# Redesigning an antibody against a phage protein, one candidate at a time

The target is a phage protein from Paenibacillus; the sequence shown may be one domain of it.

Target: MRINKVPITLDRERSIVFDLNAFCALEEKFGSEKKAVEELATGSLKAVRTFLWAGLIHEDELLTEKQVGSMISAQNIQEIAEQLLLAASGSLPEAKTEAKN

Starting antibody, heavy chain (HC) and light chain (LC): VH: QVQLLQSGAELVRPGASVTLSCKASGYNFLIYFMHWVKQTPVRGLDWIGAFFPLIELAASNQKVKGRAILTADKSSSTAYMELRSLTSEDSAVYYCTRQLSFTRPDVWGTGTTVTVSS VL: DVLMTQTPLSLPVSLGGQASISCRSSQSLQDSDGISNLEWYLQKPGQSPKLLIYKVSNRESGVPDRFSGSGSGTDFTLKISRVETEDLGVYYCFQYLGLRATFGGGTKLEIK

Predicted complex (target, then binder):
């Protein structure tokens, strides 16, 4: 699993890292990494907040989801979601996942 | 500039299969949904399915369940829809369209006309 | 699948007049965040559909303010004041909920 550090401008300059701890946090919140990515991709506001939080705790372990939520606005949410998906794309395995219909 | 270029018209026989392509350019193909939409004069627009390349997540409506296979070639940024067991009811124009995470389909492909003739 | 019932199927209107199009869903369109992802599209002959309204009431960039969307739950409305010739075509409501989506049947807006 590769670890990508993706810069992001929020309340200050920060970086997003989806390491094992981040994925464990996402799994706890969503039940699985795939479900977490699915929720982010379909535009869930809660998913953006949780994903961003999980990506930031590597350098700010005491950060809460509520505090992260205060960094997100209508003006930046689309860019944040794209940066989160980009960061996740660099950390996800290349193997196919089973399609659900 | 974001563009979705679709393959050319198809003339096929009933019972056969067809694969439609949608080549994306100007954006990161992996992190946005690609939707497929059918259009006929009688029924208008009809959502067929969607595919998310990053995790290869697919869904399709009940009318085409089992007949529509949505895939992509990540290296060429090309989405594909294979539609099997064609009938005359599958004659239509098919569009691909991109959806941003927090909005709506915003870029539409050029459309591919499929004609199923007996 | 969520069913989207759109009325009327055909809507003749005078230039400068007002048009109102209804869209009803078979279930609530609110997601877990309380947001309804209900959109309105206009398709002119020979063109791809173009987005007008997203999330019930938000106009897409470049869409005139004479277009307005409203509604909640299962009942939604697109209103067009001061109809112009450029507004003619077929209007579709569109919803997505999770991975799945549905179009309404369409409403042809035409001049009397």
């Amino acid at each position: 699993m590769r670890i990508n550090k993706v810069p992001i401008t929020l309340d200050r300059e920060r970086s997003i890292v989806f390491d094992l701890n981040a994925f464990c946090a996402l799994e706890e919140k969503f039940g699985s990494e795939k479900k977490a990515v699915e929720e982010l991709a379909t535009g869930s506001l809660k998913a953006v907040r949780t994903f961003l939080w999980a990506g930031l705790i590597h350098e700010d372990e005491l950060l809460t989801e509520k505090q992260v939520g205060s960094m997100i606005s209508a003006q930046n949410i689309q860019e944040i979601a794209e940066q989160l998906l980009l960061a996740a794309s660099g950390s996800l395995p290349e193997a196919k996942t089973e399609a659900k219909n | 500039q974001v563009q979705l270029l679709q393959s050319g018209a198809e003339l096929v026989r009933p019972g056969a299969s067809v694969t439609l392509s949608c080549k994306a350019s100007g954006y990161n193909f992996l992190i946005y949904f690609m939707h497929w939409v059918k259009q006929t004069p009688v029924r208008g627009l009809d959502w067929i399915g969607a595919f998310f390349p990053l995790i290869e997540l697919a869904a399709s409506n009940q009318k085409v369940k089992g007949r529509a296979i949505l895939t992509a070639d990540k290296s060429s940024s090309t989405a594909y829809m294979e539609l099997r067991s064609l009938t005359s009811e599958d004659s239509a124009v098919y569009y691909c369209t991109r959806q941003l995470s927090f909005t709506r389909p915003d870029v539409w492909g050029t459309g591919t006309t499929v004609t199923v003739s007996s | 699948d969520v069913l989207m019932t759109q009325t009327p199927l055909s809507l003749p209107v005078s230039l400068g007049g007002q048009a109102s199009i209804s869209c009803r869903s078979s279930q609530s369109l609110q997601d877990s965040d309380g947001i309804s992802n209900l959109e309105w599209y206009l398709q002119k002959p020979g063109q791809s559909p173009k987005l007008l309204i997203y999330k019930v009431s938000n106009r897409e960039s470049g869409v005139p303010d004479r277009f307005s969307g409203s509604g909640s739950g299962t009942d939604f409305t697109l209103k067009i004041s001061r109809v112009e010739t450029e507004d003619l075509g077929v209007y579709y409501c569109f919803q997505y909920l999770g991975l799945r989506a549905t179009f309404g049947g369409g409403t042809k807006l035409e001049i009397k």

Every structure and binding effect here is computed, not measured, and may be mistaken. Binder residues carry an HC or LC label, numbered sequentially along each chain; unlabelled residues belong to the target.

## HC F102Y with LC D33Q

We begin with two mutations. HC Phe102 packs against Gly43, Ser44, Leu45, Val48, Ile77 and Ala81, while its backbone hydrogen-bonds to Gln78. LC Asp33 hydrogen-bonds through its side chain to Ser44 and to the backbones of Leu45 and Lys46. What happens when both change?

The candidate ranks far worse than the parent sequence, which stays. The model finds no pose it trusts, so there are no new contacts to read. Tyrosine's added hydroxyl may suit this largely nonpolar pocket poorly, but the pair can't be separated here.

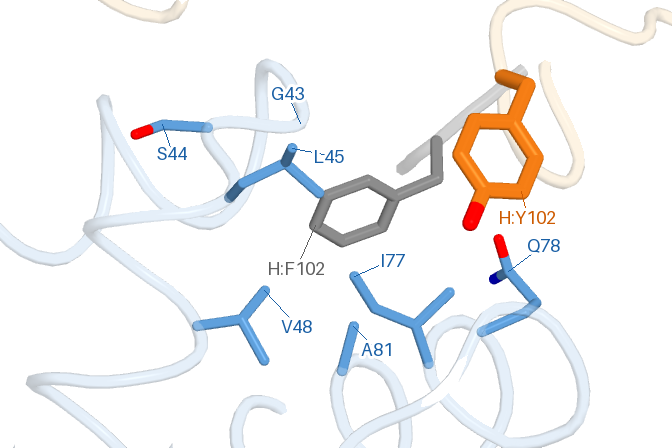
HC F102Y laid onto the earlier pose, with the old side chain gray, the new one orange and target residues, including Leu45, Val48, Ile77 and Ala81, blue. These views use one predicted model apiece and draw its polar contacts as dashes; the text follows the consensus of the predictions, so the two can differ.

## LC I35F

LC Ile35 packs on Leu45. This mutation swaps a branched aliphatic side chain for an aromatic ring.

By the score, the candidate is superior, and it becomes the parent sequence. LC Phe35 still packs on Leu45, and HC Ser101 now touches Thr42. The larger nonpolar ring may simply cover Leu45 better.

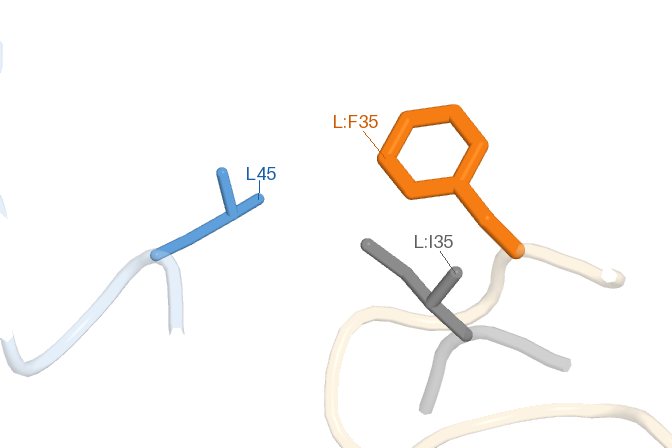
LC I35F beside Leu45.

## HC I31E with LC F35M

HC Ile31 packs on Leu85, and LC Phe35 on Leu45. One mutation brings in a negative charge; the other trades the new ring for a flexible chain.

Predicted affinity decreases sharply, and the parent sequence stands. Again no reliable pose emerges. Glutamate brings charge to a leucine contact, a plausible cost, though the methionine may share the blame.

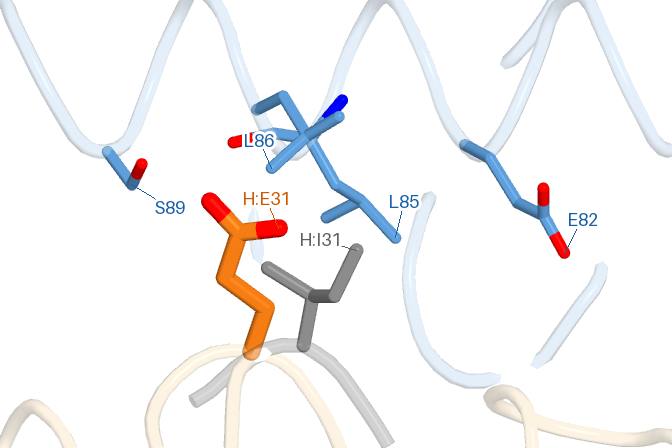
HC I31E laid onto the earlier pose, near Glu82, Leu85, Leu86 and Ser89.

## HC N28T

HC Asn28 makes only marginal contact with Leu86. Does a threonine do more?

The score is essentially unchanged, so the mutation is not carried forward. HC Thr28 does pack on Leu86, but HC Leu100 lets go of Glu82, HC Ser101 of Thr42 and HC Thr103 of Gln78. The local gain may be offset by those losses.

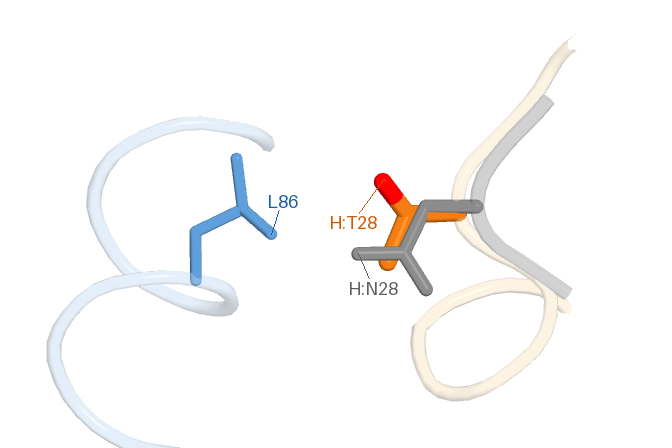
HC N28T beside Leu86.

## HC I31T

Back to HC Ile31 on Leu85, this time changed alone, to a smaller and more polar threonine.

This candidate is predicted to bind far more weakly, and the parent sequence stays. No dependable pose comes out of the model. Threonine offers less nonpolar surface to Leu85, which probably matters.

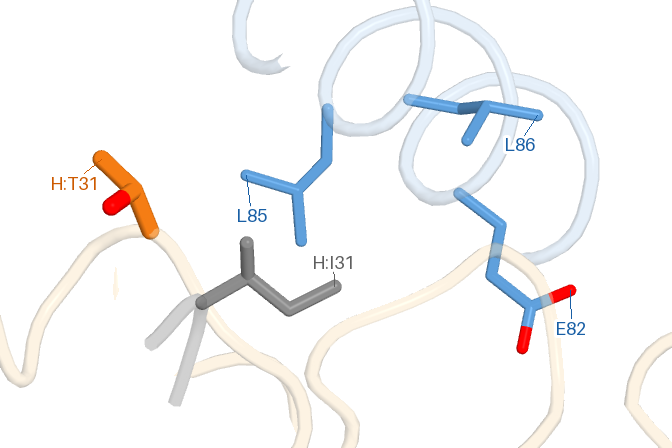
HC I31T near Glu82, Leu85 and Leu86.

## HC F33Y with HC F52L

Two aromatic residues change together. HC Phe33 packs on Ala41 and Thr42; HC Phe52 packs on Ala41 and Leu85.

The predicted effect is strongly negative, so neither mutation is kept. The model has no trustworthy pose to show. Leucine gives up the aromatic surface of HC Phe52, and tyrosine adds a polar group at HC 33; either could be responsible.

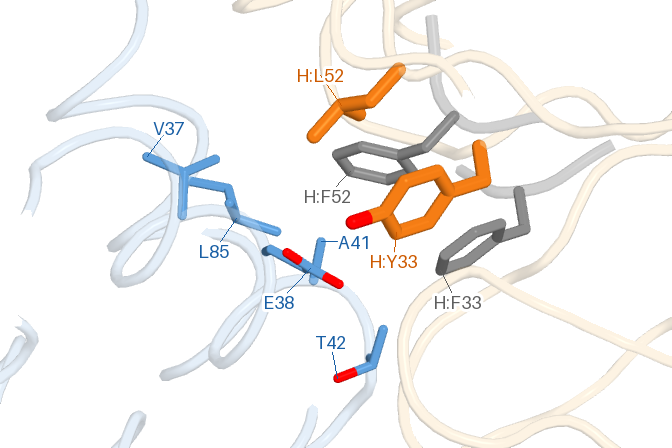
HC F33Y and HC F52L near Ala41, Thr42 and Leu85.

## HC F33Y with HC L54R

The same tyrosine returns with a different partner. HC Phe33 still packs on Ala41 and Thr42, and HC Leu54 sits on Ser89 and Leu92.

The candidate ranks far worse, leaving the parent sequence in place. Once more the pose is unreliable. Arginine puts a charge where a nonpolar side chain met Leu92, but HC F33Y is common to both failed pairs and may account for either.

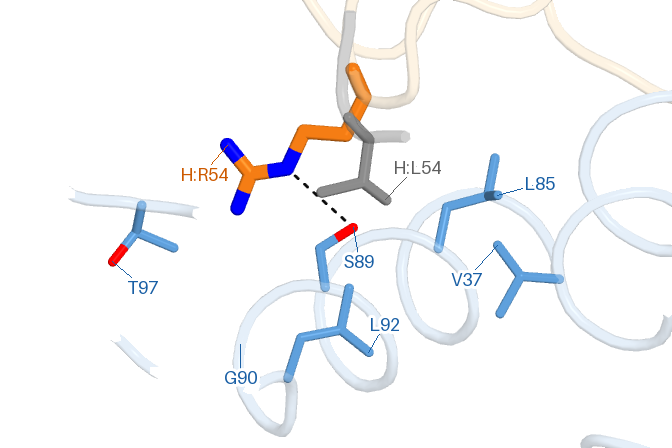
HC L54R near Leu85, Ser89 and Leu92.

## HC I55Y with LC F35W

HC Ile55 packs on Lys34, Val37 and Glu38, while LC Phe35 covers Leu45. Both mutations install larger aromatic side chains.

The candidate is inferior by the score, plainly though not drastically, and the parent sequence stays. The pose shifts. HC Tyr55 reaches Val37, Ser89 and Leu92, and its side chain hydrogen-bonds to the backbones of Leu85 and Ser89. LC Trp35, however, hardly meets Leu45, and several HC loop contacts vanish. The added bulk may not fit the old arrangement; which mutation costs more is unclear.

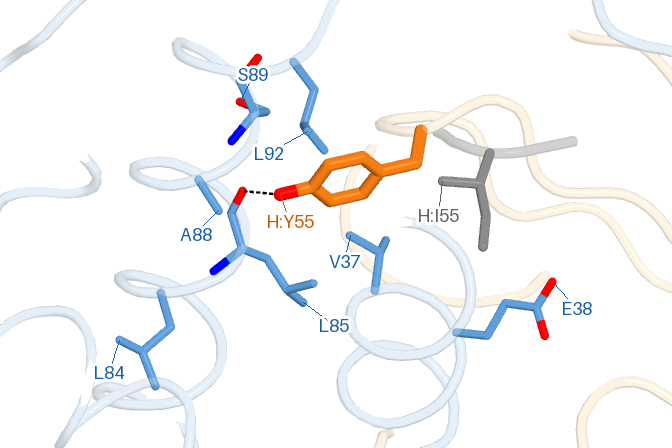
HC I55Y near Val37, Leu85, Ser89 and Leu92.

## HC F102S

Now HC Phe102 changes alone. In the parent sequence it packs on Gly43, Leu45, Val48, Ile77 and Ala81. Serine is small and polar.

Predicted affinity falls steeply, and the mutation is dropped. The antibody adopts a different pose, in which HC Ser102 holds no steady contact with the target. Losing the large nonpolar ring is the likely reason.

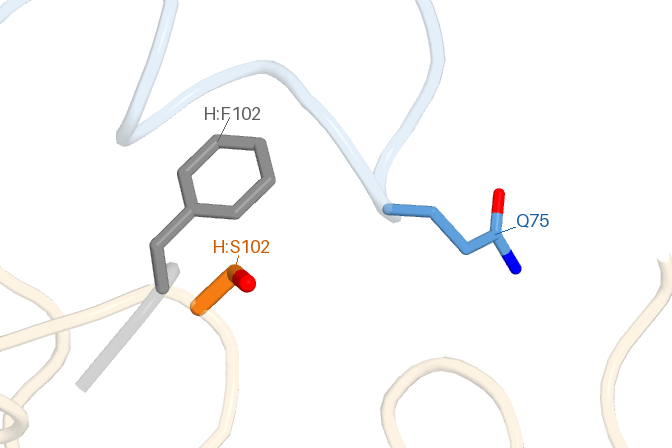
HC F102S in its new pose, with the old binder laid on top and Gln75 drawn.

## HC I55R

HC Ile55, packed on Lys34, Val37 and Glu38, becomes arginine. Glu38 might welcome the positive charge; Lys34 might not.

The candidate ranks far worse, and HC Ile55 remains. No pose earns the model's confidence, so the contacts can't settle which neighbor dominates. Repulsion from Lys34 is one possibility.

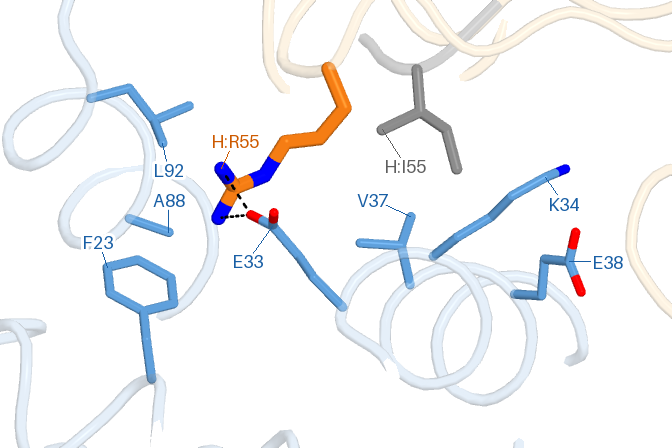
HC I55R near Lys34, Val37 and Glu38.

## HC L54F with LC D33Y

HC Leu54 packs on Ser89 and Leu92. LC Asp33 packs on Leu45 and hydrogen-bonds through its side chain to that residue's backbone. Both become aromatic.

This candidate is predicted to bind far more tightly and becomes the parent sequence. HC Phe54 now spans Val37, Ala88, Ser89 and Leu92. LC Tyr33 packs on Ser44 and Leu45 and hydrogen-bonds to Ser44. Some contacts elsewhere disappear, including the hydrogen bond from HC Tyr32 to Glu82. Broader nonpolar coverage is a reasonable explanation, but the two mutations share the credit.

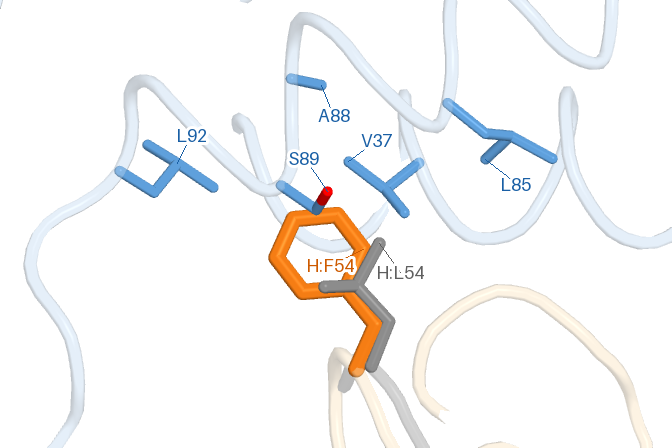
HC L54F near Val37, Ala88, Ser89 and Leu92.

## HC S101P

HC Ser101 packs on Ala41, and its side chain hydrogen-bonds to the backbones of Leu40, Ala41 and Gly43. Proline cannot replace those side-chain bonds.

Even so, the candidate ranks better, and it takes over as the parent sequence. HC Pro101 packs on Ala41 and Leu85, HC Phe52 regains Leu85, and LC Tyr33 reaches Ala74. The nonpolar proline probably suits Ala41 and Leu85 well enough to outweigh the lost bonds.

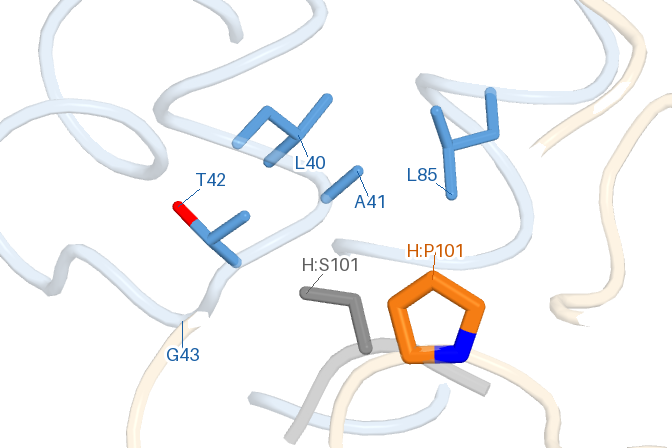
HC S101P near Leu40, Ala41, Gly43 and Leu85.

## HC I31L

HC Ile31 now touches Leu85 and Leu86. Leucine has the same atoms and the same nonpolar character, with its branch in a different place.

By the score, this candidate is far inferior, and isoleucine stays. The pose shifts: HC Leu31 packs on Ser89 instead, and HC Phe52 loses Leu85. The side chain's shape, not just its greasiness, seems to matter.

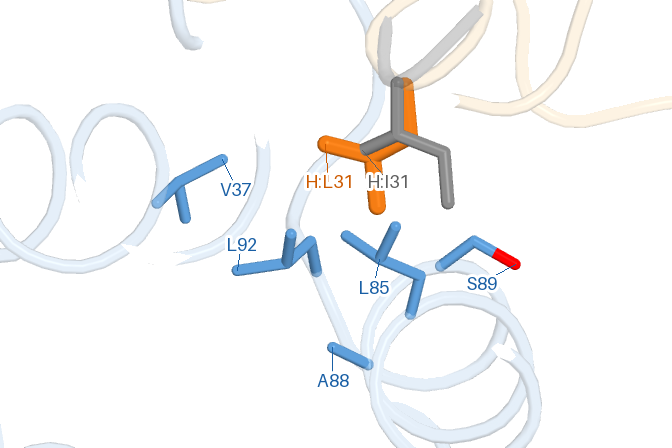
HC I31L in its new pose, with the old binder laid on top, near Leu85, Ser89 and Leu92.

## HC L57R

HC Leu57 packs on Glu38. On paper, arginine should be drawn to that negative charge.

Yet the predicted effect is strongly negative, and the parent sequence holds. HC Arg57 scarcely meets Glu38, while HC Phe52 loses Leu85, HC Ile55 loses Lys34 and HC Phe102 loses Ile77. The expected charge pairing doesn't appear; the contacts don't tell us why.

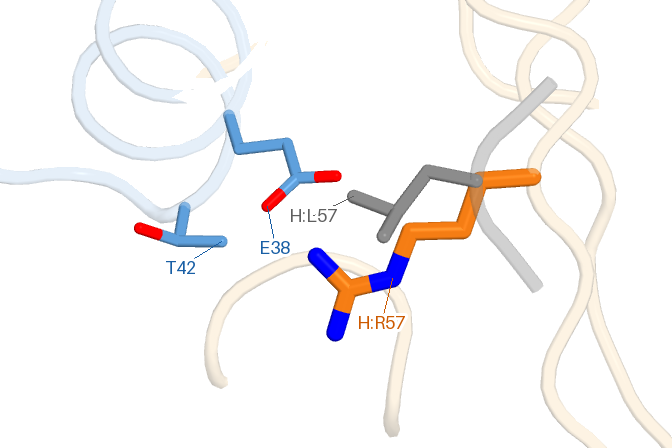
HC L57R near Glu38 and Thr42.

## HC F33N with LC Y33S

HC Phe33 packs on Ala41; LC Tyr33 packs on Leu45, Ser73 and Ala74. Both rings give way to small polar side chains.

Predicted affinity drops heavily, and neither mutation is kept. The pose moves, HC Asn33 only grazes Ala41, and LC Ser33 retains Leu45 alone. Lost aromatic surface is the probable cause, without telling us which ring matters more.

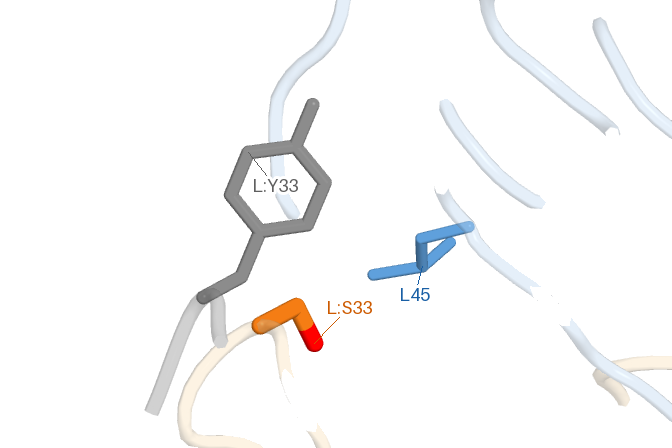
LC Y33S in its new pose, with the old binder laid on top, near Leu45.

## LC Y33M

LC Tyr33, on Leu45, Ser73 and Ala74, changes alone to methionine: still large, but neither aromatic nor hydroxylated.

The two score about equally, so the parent sequence is retained. LC Met33 touches the same three residues. Its size and nonpolar character appear to be enough here.

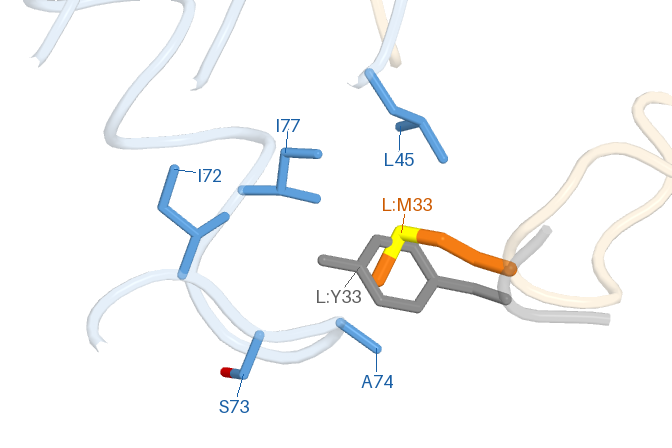
LC Y33M near Leu45, Ser73 and Ala74.

## The design that stands

The best design is the one reached with HC S101P. It also carries LC I35F, HC L54F and LC D33Y, and is predicted to bind far more tightly than the starting antibody.

Final antibody, heavy and light chains: VH: QVQLLQSGAELVRPGASVTLSCKASGYNFLIYFMHWVKQTPVRGLDWIGAFFPFIELAASNQKVKGRAILTADKSSSTAYMELRSLTSEDSAVYYCTRQLPFTRPDVWGTGTTVTVSS VL: DVLMTQTPLSLPVSLGGQASISCRSSQSLQDSYGFSNLEWYLQKPGQSPKLLIYKVSNRESGVPDRFSGSGSGTDFTLKISRVETEDLGVYYCFQYLGLRATFGGGTKLEIK

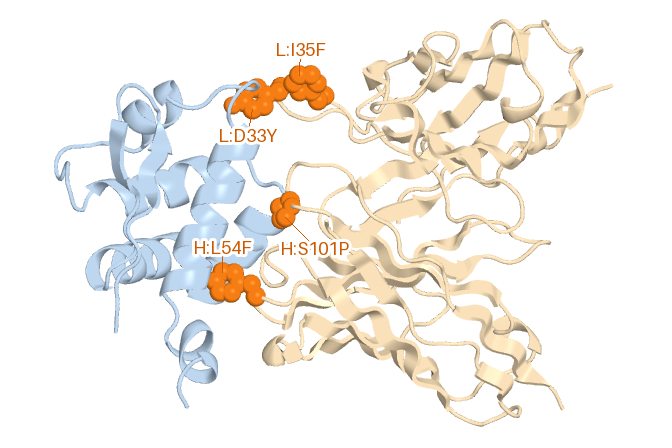
The whole final complex, target pale blue and binder pale orange, with the side chains that differ from the start as orange spheres.

## What this target wants from a binder

The predictions favor a largely nonpolar binding face, set against target helices rich in leucine and alanine. HC Phe102 is a central anchor: serine alone is predicted to ruin it, and tyrosine fails in a pair. HC 31 wants isoleucine specifically, since threonine and even leucine fail alone.

HC 33 and HC 52 appear to favor phenylalanine, though every test there involved a second mutation. Phenylalanine also looks good at HC 54, and a large side chain at LC 33, but their gain came jointly. At LC 33, tyrosine and methionine are interchangeable by the score. LC 35 favors phenylalanine over isoleucine; methionine and tryptophan appeared only in losing pairs. Proline suits HC 101, while HC 28 tolerates threonine without benefit.

Be wary of new charges. Arginine at HC 55 or HC 57 is predicted to be costly on its own, even with Glu38 nearby, and the charged mutations at HC 31 and HC 54 sit in failed pairs. An acidic neighbor is not, by itself, an invitation for arginine.